# Antibody Fv variants against the ribonuclease VapC

The target was the bacterial ribonuclease VapC.

Target sequence: MNFLCDTNIISEVMKPSPHPKVEQWFDAQRSIRLSVVSVEEIYYGLAYKRAERQLQWFEKFLFYRGEVVSLTSEIAEHAGNLRGELRRKGITRSQADMFIAATAIIHDLILVTRNISDFEHCELRLFNPFTQSQPPELTTPIG

Starting Fv, numbered sequentially along each chain: VH: QVQLVQSGAEVKKPGASVKVSCKAFGYTFTNDVIHWVRQAPGQGLEWVGWIKILNGETNYAQKFQGRVTMTRDTSISTAYMELSRLRSDDTAVYYCARLDRLILVMDIWGQGTMVTVSS VL: DIQMTQSPSSVSASVGDRVTIACRASESTDEFLNWYQQRPGKAPQLLIYANDELHSGVPSRFSGSGSGTDFTLTINSLQPEDFATYYCQQDDPGNPTFGGGTKLEIK

Folding the sequences together gives this model.
Amino acid sequence: MNFLCDTNIISEVMKPSPHPKVEQWFDAQRSIRLSVVSVEEIYYGLAYKRAERQLQWFEKFLFYRGEVVSLTSEIAEHAGNLRGELRRKGITRSQADMFIAATAIIHDLILVTRNISDFEHCELRLFNPFTQSQPPELTTPIG
Amino acid sequence: QVQLVQSGAEVKKPGASVKVSCKAFGYTFTNDVIHWVRQAPGQGLEWVGWIKILNGETNYAQKFQGRVTMTRDTSISTAYMELSRLRSDDTAVYYCARLDRLILVMDIWGQGTMVTVSS
Amino acid sequence: DIQMTQSPSSVSASVGDRVTIACRASESTDEFLNWYQQRPGKAPQLLIYANDELHSGVPSRFSGSGSGTDFTLTINSLQPEDFATYYCQQDDPGNPTFGGGTKLEIK
Repeated sequence: MNFLCDTNIISEVMKPSPHPKVEQWFDAQRSIRLSVVSVEEIYYGLAYKRAERQLQWFEKFLFYRGEVVSLTSEIAEHAGNLRGELRRKGITRSQADMFIAATAIIHDLILVTRNISDFEHCELRLFNPFTQSQPPELTTPIG
Repeated sequence: QVQLVQSGAEVKKPGASVKVSCKAFGYTFTNDVIHWVRQAPGQGLEWVGWIKILNGETNYAQKFQGRVTMTRDTSISTAYMELSRLRSDDTAVYYCARLDRLILVMDIWGQGTMVTVSS
Repeated sequence: DIQMTQSPSSVSASVGDRVTIACRASESTDEFLNWYQQRPGKAPQLLIYANDELHSGVPSRFSGSGSGTDFTLTINSLQPEDFATYYCQQDDPGNPTFGGGTKLEIK
């Protein structure tokens, strides 16, 4: 299975005592991917808090284990369309979340996040390692 | 129990090559970084390089560029370090060490492999 | 390359003593410093990471401090098992480097 980690998953692992289920899931992964949008959000938070220890960890993480997924015009087109269509339905989503969602959709990745509700109606597979033991399975036909 | 087990001691002549293995036990060997560190008799620790198990990416200390090759075989949970054109000052114990996935520091070390290069 | 200089190269001490080992970087660095203990004939063992964080299972008599160029390992109330060689290591993933070591011997 191929995963894209939302910002809050990486932020959780940076805590002194991460949630045990998240830590266990993160430790078991073959590939740790994150969007360049999450990279920006993490650097923003670390710079604002002047969190030098977490910054050093994050830079080592990017060097050793992280795979950063860039934004492309295809991802931006998809993110804009998705955000606009949800807005027409009365559902307001942040630009950052829709870029992350579109990255997962275009690359056919399971989006790993604590905030499942922020990505509902986005036509993507979601996994919350805080509460779930296994990622979503393939849809079984109703038969 | 997580551990790294290395291949046995080797005696080589100058100009030869040596390949040391490092086999992982007690965990999934798929997204690790394995460091190699050597220690000449009576001397300190010297970093040789690392390999990322997932994709085979390597980074070598400048001193070893052109003489060291690090590889892995994920099917048998094993990392390798090969050092070529051996000379007497390559005599050392060679350690493999796993980068802890969370604190990102060398935390689990193999028992070491003595490589003796004798003229 | 950032060179790590440890001092002293050796120190003699008695059980119960307090010992301080210094590690100096050749230039100021934002990289973390780690400390390892190596008993004779054994592989190194991680003691301290991120300048001052105790690794799991390490007794509280060990402590790390420092930043920039000057770092210190302190052992309060030495025990018989603490007689070993200690190495600092700056934690640049592109080129980690070790200090030359400090041998702690029983007086």

Nothing was measured in the lab; all structures and effects on binding were model predictions.

## 1. Heavy-chain L104K / light-chain A50Q

Heavy-chain L104K with light-chain A50Q was predicted to be severely damaging, and the starting Fv remained the parent sequence. Heavy-chain Leu104 had nestled among target Trp57, Lys60, Phe61 and Arg65, while the backbone of light-chain Ala50 hydrogen-bonded to target Arg53. The candidate could not be placed reliably. Lysine probably suited that aromatic, positively charged site poorly, although neither mutation was tried alone.

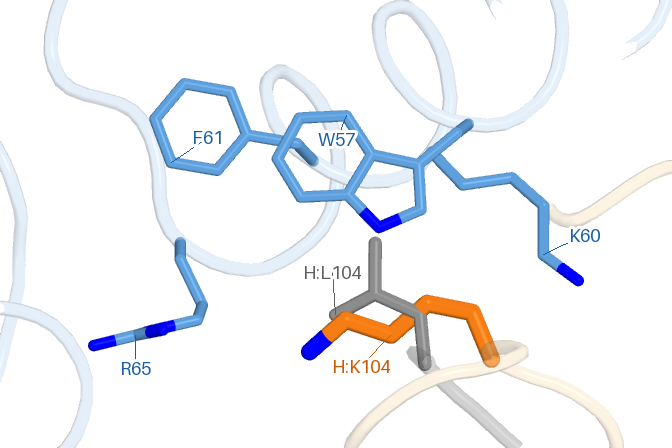
Heavy-chain L104K, with the old side chain in gray, the new one in orange, and target Trp57, Lys60, Phe61 and Arg65 in blue. In every panel, a dashed line is a polar contact in that particular model; the text goes by what most predictions agree on, which may be fewer bonds.

## 2. Light-chain D91S

The light-chain D91S candidate was predicted to bind more weakly and was dropped. Aspartate had formed a salt bridge with target Lys60, whereas serine offered only a hydrogen bond. Other losses included the backbone hydrogen bond from heavy-chain Leu104 to the same lysine, which apparently favored a charged partner.

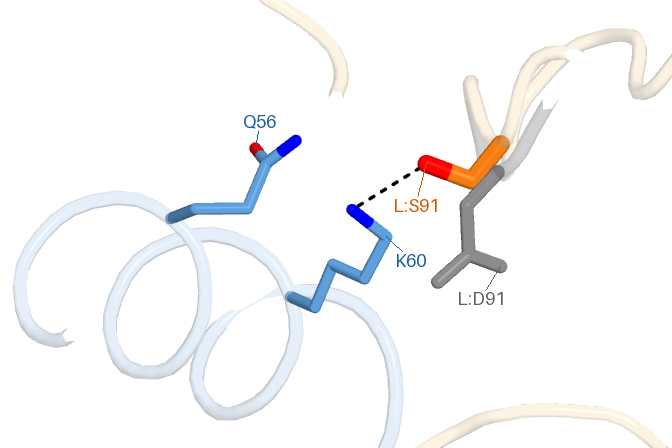
Light-chain D91S beside target Gln56 and Lys60.

## 3. Heavy-chain L102I/I103W

Heavy-chain L102I/I103W was predicted to be neutral, leaving the parent sequence unchanged. Heavy-chain Ile102 kept leucine's contacts with target Glu23, Phe26 and Trp57 and also reached Val13 and Asp27. Heavy-chain position 103 only grazed the target with either side chain. The broader contact brought no net benefit in this pairing.

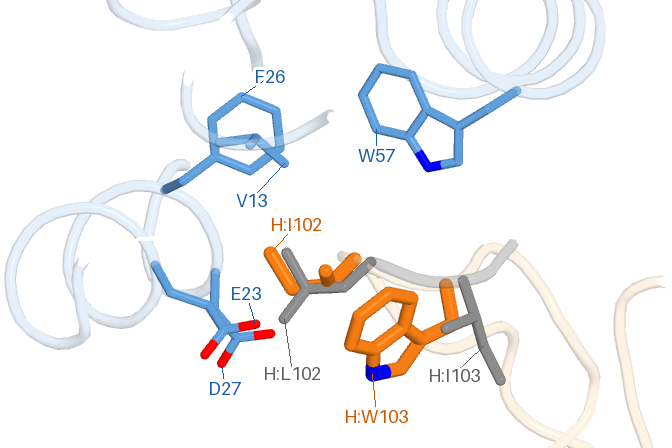
Heavy-chain L102I/I103W with target Val13, Glu23, Phe26, Asp27 and Trp57.

## 4. Heavy-chain L99Y / light-chain D30Q

With heavy-chain L99Y and light-chain D30Q, the Fv was predicted to bind far more weakly, and neither was kept. Heavy-chain Leu99 had rested against target Tyr64, and light-chain Asp30 had bonded to target Gln56 through its backbone. No dependable complex emerged. Since glutamine could in principle preserve a backbone bond, crowding by the larger tyrosine seemed the likelier cause.

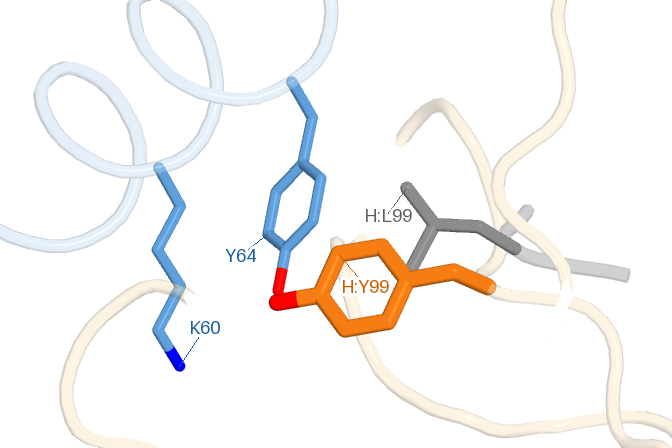
Heavy-chain L99Y near target Lys60 and Tyr64.

## 5. Heavy-chain K52F / light-chain P93H

Combining heavy-chain K52F with light-chain P93H was predicted to be strongly deleterious, so both were discarded. Heavy-chain Lys52 had hydrogen-bonded to the backbone of target Phe63 and touched Tyr64; light-chain Pro93 had lain against target Lys60, Phe63 and Tyr64. The candidate's binding geometry was uncertain. Phenylalanine's lack of a side-chain donor or the loss of proline's rigidity could each have contributed.

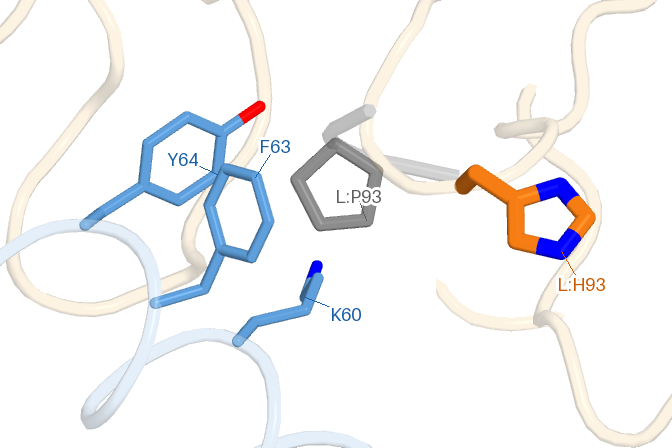
Light-chain P93H, overlaid on the parent's pose, with target Lys60, Phe63 and Tyr64.

## 6. Heavy-chain T30S/L104W

Heavy-chain T30S/L104W was predicted to be tolerated, without a gain, and was not adopted. Heavy-chain Ser30 largely lost threonine's contact with target Arg30. Heavy-chain Trp104 occupied leucine's site, reached target Tyr64 and hydrogen-bonded to the backbone of target Trp57. Elsewhere, salt bridges formed to target Asp27 and Lys60, while light-chain Glu53 lost its bridge to target Arg53. The site appeared to have room for a larger hydrophobic residue.

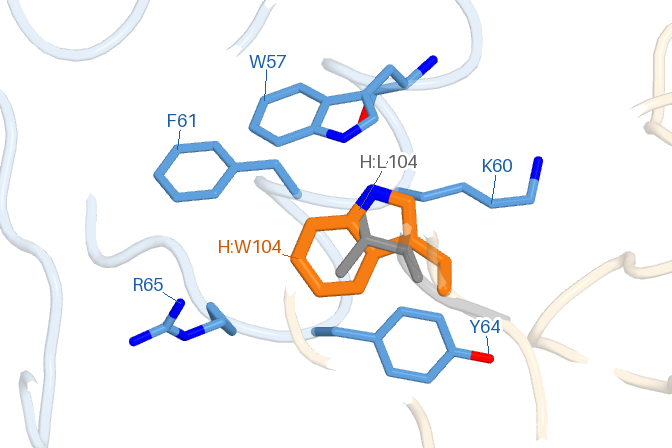
Heavy-chain L104W among target Trp57, Lys60, Phe61, Tyr64 and Arg65.

## 7. Heavy-chain V33I

Predicted binding was essentially unchanged by heavy-chain V33I, and valine stayed. Both side chains leaned on target Tyr64, so the extra carbon seemed to add little. Nearby, heavy-chain Thr30 lost its packing against target Arg30.

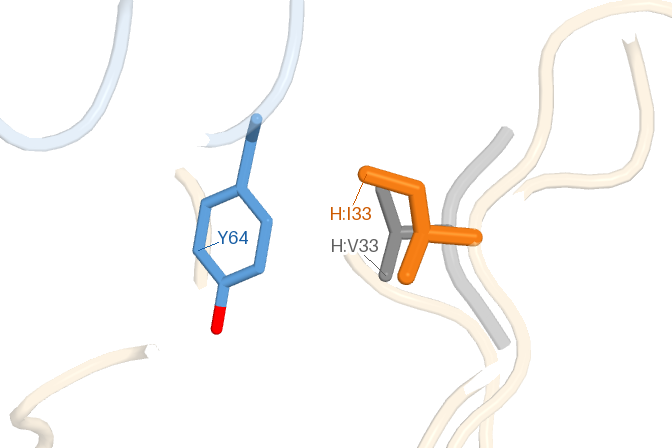
Heavy-chain V33I next to target Tyr64.

## 8. Heavy-chain L102I / light-chain E31S

The candidate carrying heavy-chain L102I and light-chain E31S was predicted to bind more tightly and became the parent sequence. Heavy-chain Ile102 added target Asp27 to leucine's contacts. Light-chain Glu31 had only brushed target Gln56, and serine made no lasting contact. Better packing or removal of a peripheral charge might have helped, but L102I had been neutral alongside I103W, so the credit could not be assigned.

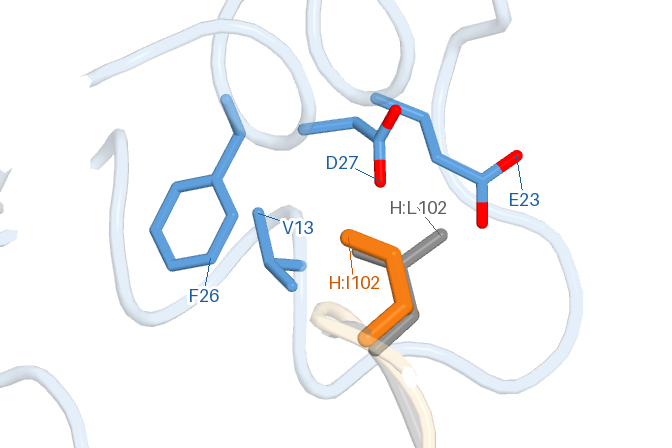
Heavy-chain L102I with target Val13, Glu23, Phe26 and Asp27.

## 9. Heavy-chain R101W / light-chain P93I

Heavy-chain R101W plus light-chain P93I was predicted to be highly damaging and was not carried forward. Heavy-chain Arg101 had hydrogen-bonded with target Arg65 and the backbone of target Asp27; tryptophan packed there without those bonds. Light-chain Ile93 shifted from target Tyr64 toward Glu59 and Lys60, and light-chain Asp30 lost its bond to target Gln56. New packing apparently failed to offset the disruption, for which either mutation could have been responsible.

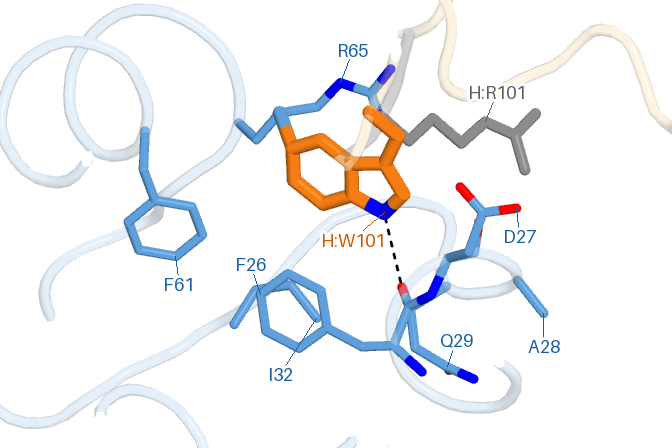
Heavy-chain R101W with surrounding target residues, including Phe26, Asp27 and Arg65.

## 10. Heavy-chain N31G

Heavy-chain N31G was predicted to be advantageous and entered the parent sequence. Asparagine had hydrogen-bonded to the backbone of target Gln29 and Arg30, whereas glycine scarcely reached Arg30. Those losses did not explain the gain. Glycine may have let the loop settle more comfortably, as heavy-chain Thr30 regained the packing against target Arg30 that it had lost in candidate 8.

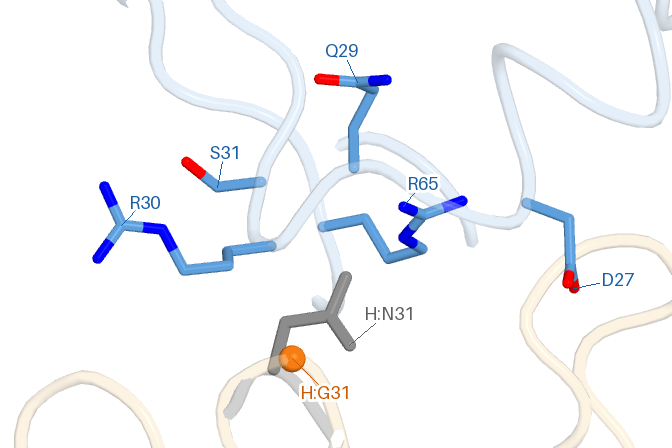
Heavy-chain N31G near target Asp27, Gln29, Arg30, Ser31 and Arg65.

## 11. Heavy-chain V33M / light-chain D30E

Together, heavy-chain V33M and light-chain D30E were predicted to be deleterious, and the parent sequence stood. Heavy-chain Met33 still met target Tyr64, and light-chain Glu30 retained the backbone bond to target Gln56. However, heavy-chain His35 lost its hydrogen bond to target Tyr64, and light-chain Phe32 parted from target Trp57. The longer side chains may have displaced their neighbors.

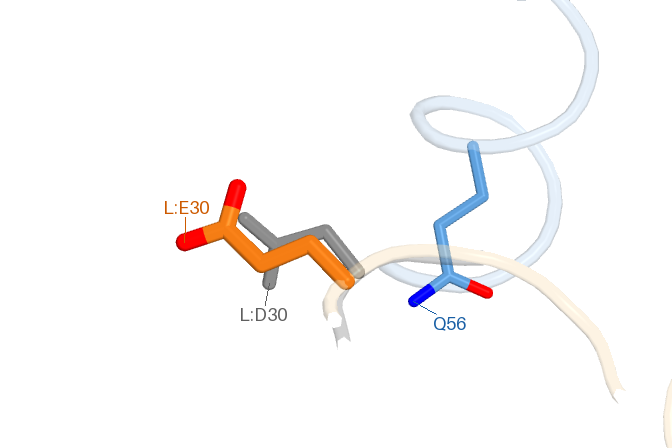
Light-chain D30E beside target Gln56.

## 12. Heavy-chain T28D / light-chain G94L

The pairing of heavy-chain T28D and light-chain G94L was predicted to be beneficial, and both joined the parent sequence. Where threonine had made no stable contact, heavy-chain Asp28 formed a salt bridge with target Arg30. Light-chain Leu94 pressed against target Phe63, which glycine had hardly touched. Either could have supplied the gain, which came despite losing the hydrogen bond between heavy-chain His35 and target Tyr64.

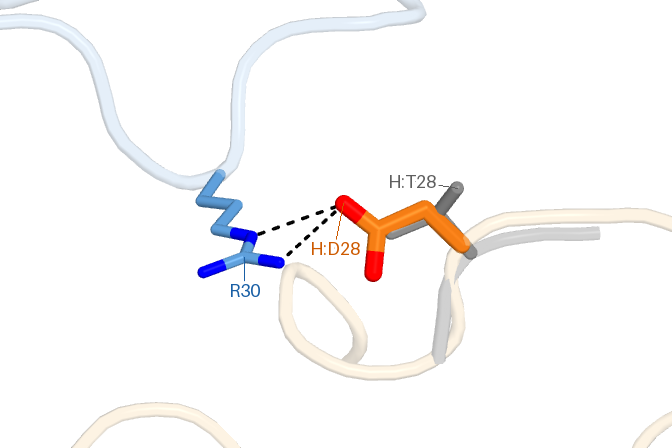
Heavy-chain T28D with target Arg30.

## 13. Light-chain D30E

On its own, light-chain D30E was predicted to be neutral and was not retained. The hydrogen bond to target Gln56 persisted, as expected for a bond made by the backbone. This pointed to heavy-chain V33M as the likelier liability in candidate 11, although the parent sequence had since changed.

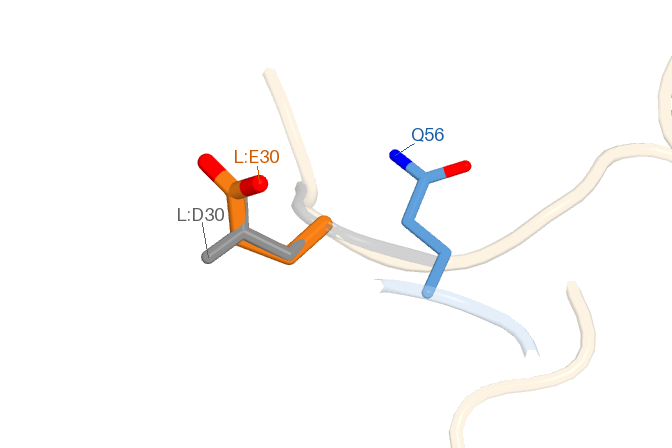
Light-chain D30E and target Gln56.

## 14. Heavy-chain L99I

The heavy-chain L99I candidate was predicted to bind about as tightly as the parent sequence, which kept its leucine. Isoleucine likewise contacted target Tyr64. Around that ring, heavy-chain His35 recovered its hydrogen bond and Leu104 gained contact, while heavy-chain Trp50 and Lys52 lost theirs. These exchanges seemed to cancel out.

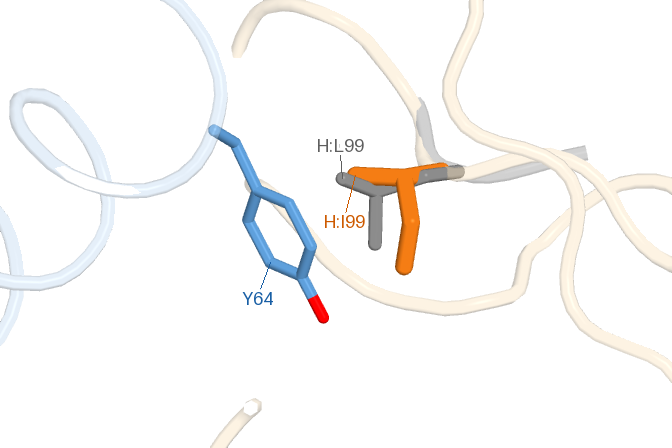
Heavy-chain L99I next to target Tyr64.

## 15. Heavy-chain G31N/V33I

Heavy-chain G31N/V33I was predicted to be severely deleterious and was rejected. Heavy-chain Asn31 made more contact than glycine, lying against target Arg30 and hydrogen-bonding to the backbone of target Ala28, while heavy-chain Ile33 stayed on target Tyr64. The contacts did not account for so large a loss. Candidates 7 and 10 implicated the asparagine, though the mutations may have compounded each other.

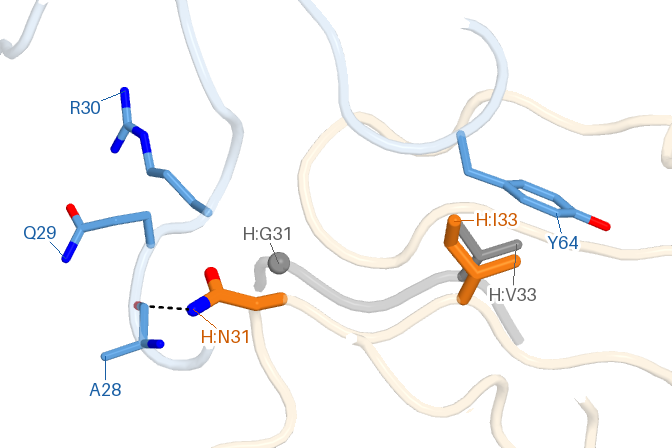
Heavy-chain G31N/V33I with target Ala28, Gln29, Arg30 and Tyr64.

## Final design and what the predictions favored

Candidate 12 was the best overall and was predicted to bind far more tightly than the starting Fv, with a confidently modelled interface. It carried heavy-chain T28D/N31G/L102I and light-chain E31S/G94L.

Final sequence: VH: QVQLVQSGAEVKKPGASVKVSCKAFGYDFTGDVIHWVRQAPGQGLEWVGWIKILNGETNYAQKFQGRVTMTRDTSISTAYMELSRLRSDDTAVYYCARLDRIILVMDIWGQGTMVTVSS VL: DIQMTQSPSSVSASVGDRVTIACRASESTDSFLNWYQQRPGKAPQLLIYANDELHSGVPSRFSGSGSGTDFTLTINSLQPEDFATYYCQQDDPLNPTFGGGTKLEIK

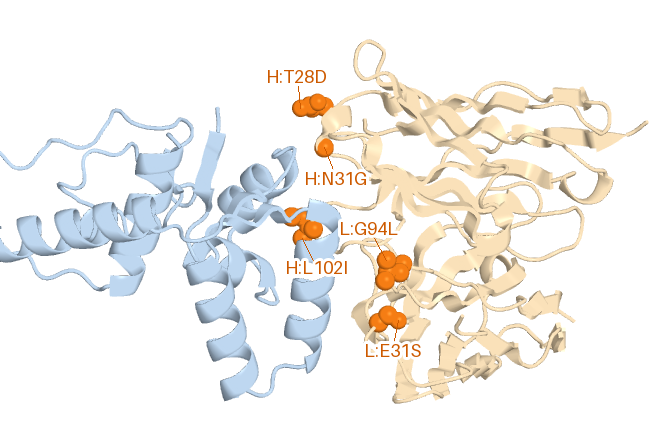
The final complex, with the target in pale blue, the binder in pale orange and side chains that differ from the start as orange spheres.

The predictions favored a hydrophobic center against the target's helices. Heavy-chain Val33, Trp50 and Leu99 and light-chain Pro93 and Leu94 covered target Phe63 and Tyr64, with isoleucine tolerated singly at heavy-chain positions 33 and 99. Heavy-chain Ile102 sat against target Val13 and Phe26, and heavy-chain position 104 accepted leucine or tryptophan beside target Trp57 and Phe61.

Around that center, the favored design matched basic target residues with acids: light-chain Asp91 with target Lys60, light-chain Asp52 and Glu53 with target Arg53, and heavy-chain Asp28 with target Arg30. Of these, only light-chain Asp91 was tested in isolation, and serine was a poorer substitute. At heavy-chain position 31, glycine was preferred to asparagine despite making less contact.

The predictions argued against lysine at heavy-chain position 104, tyrosine at 99 and methionine at 33, against aromatic replacements for the hydrogen-bonding heavy-chain Lys52 and Arg101, and against replacing light-chain Pro93. Each of these cautions came from paired mutations, so the individual blame remained an inference.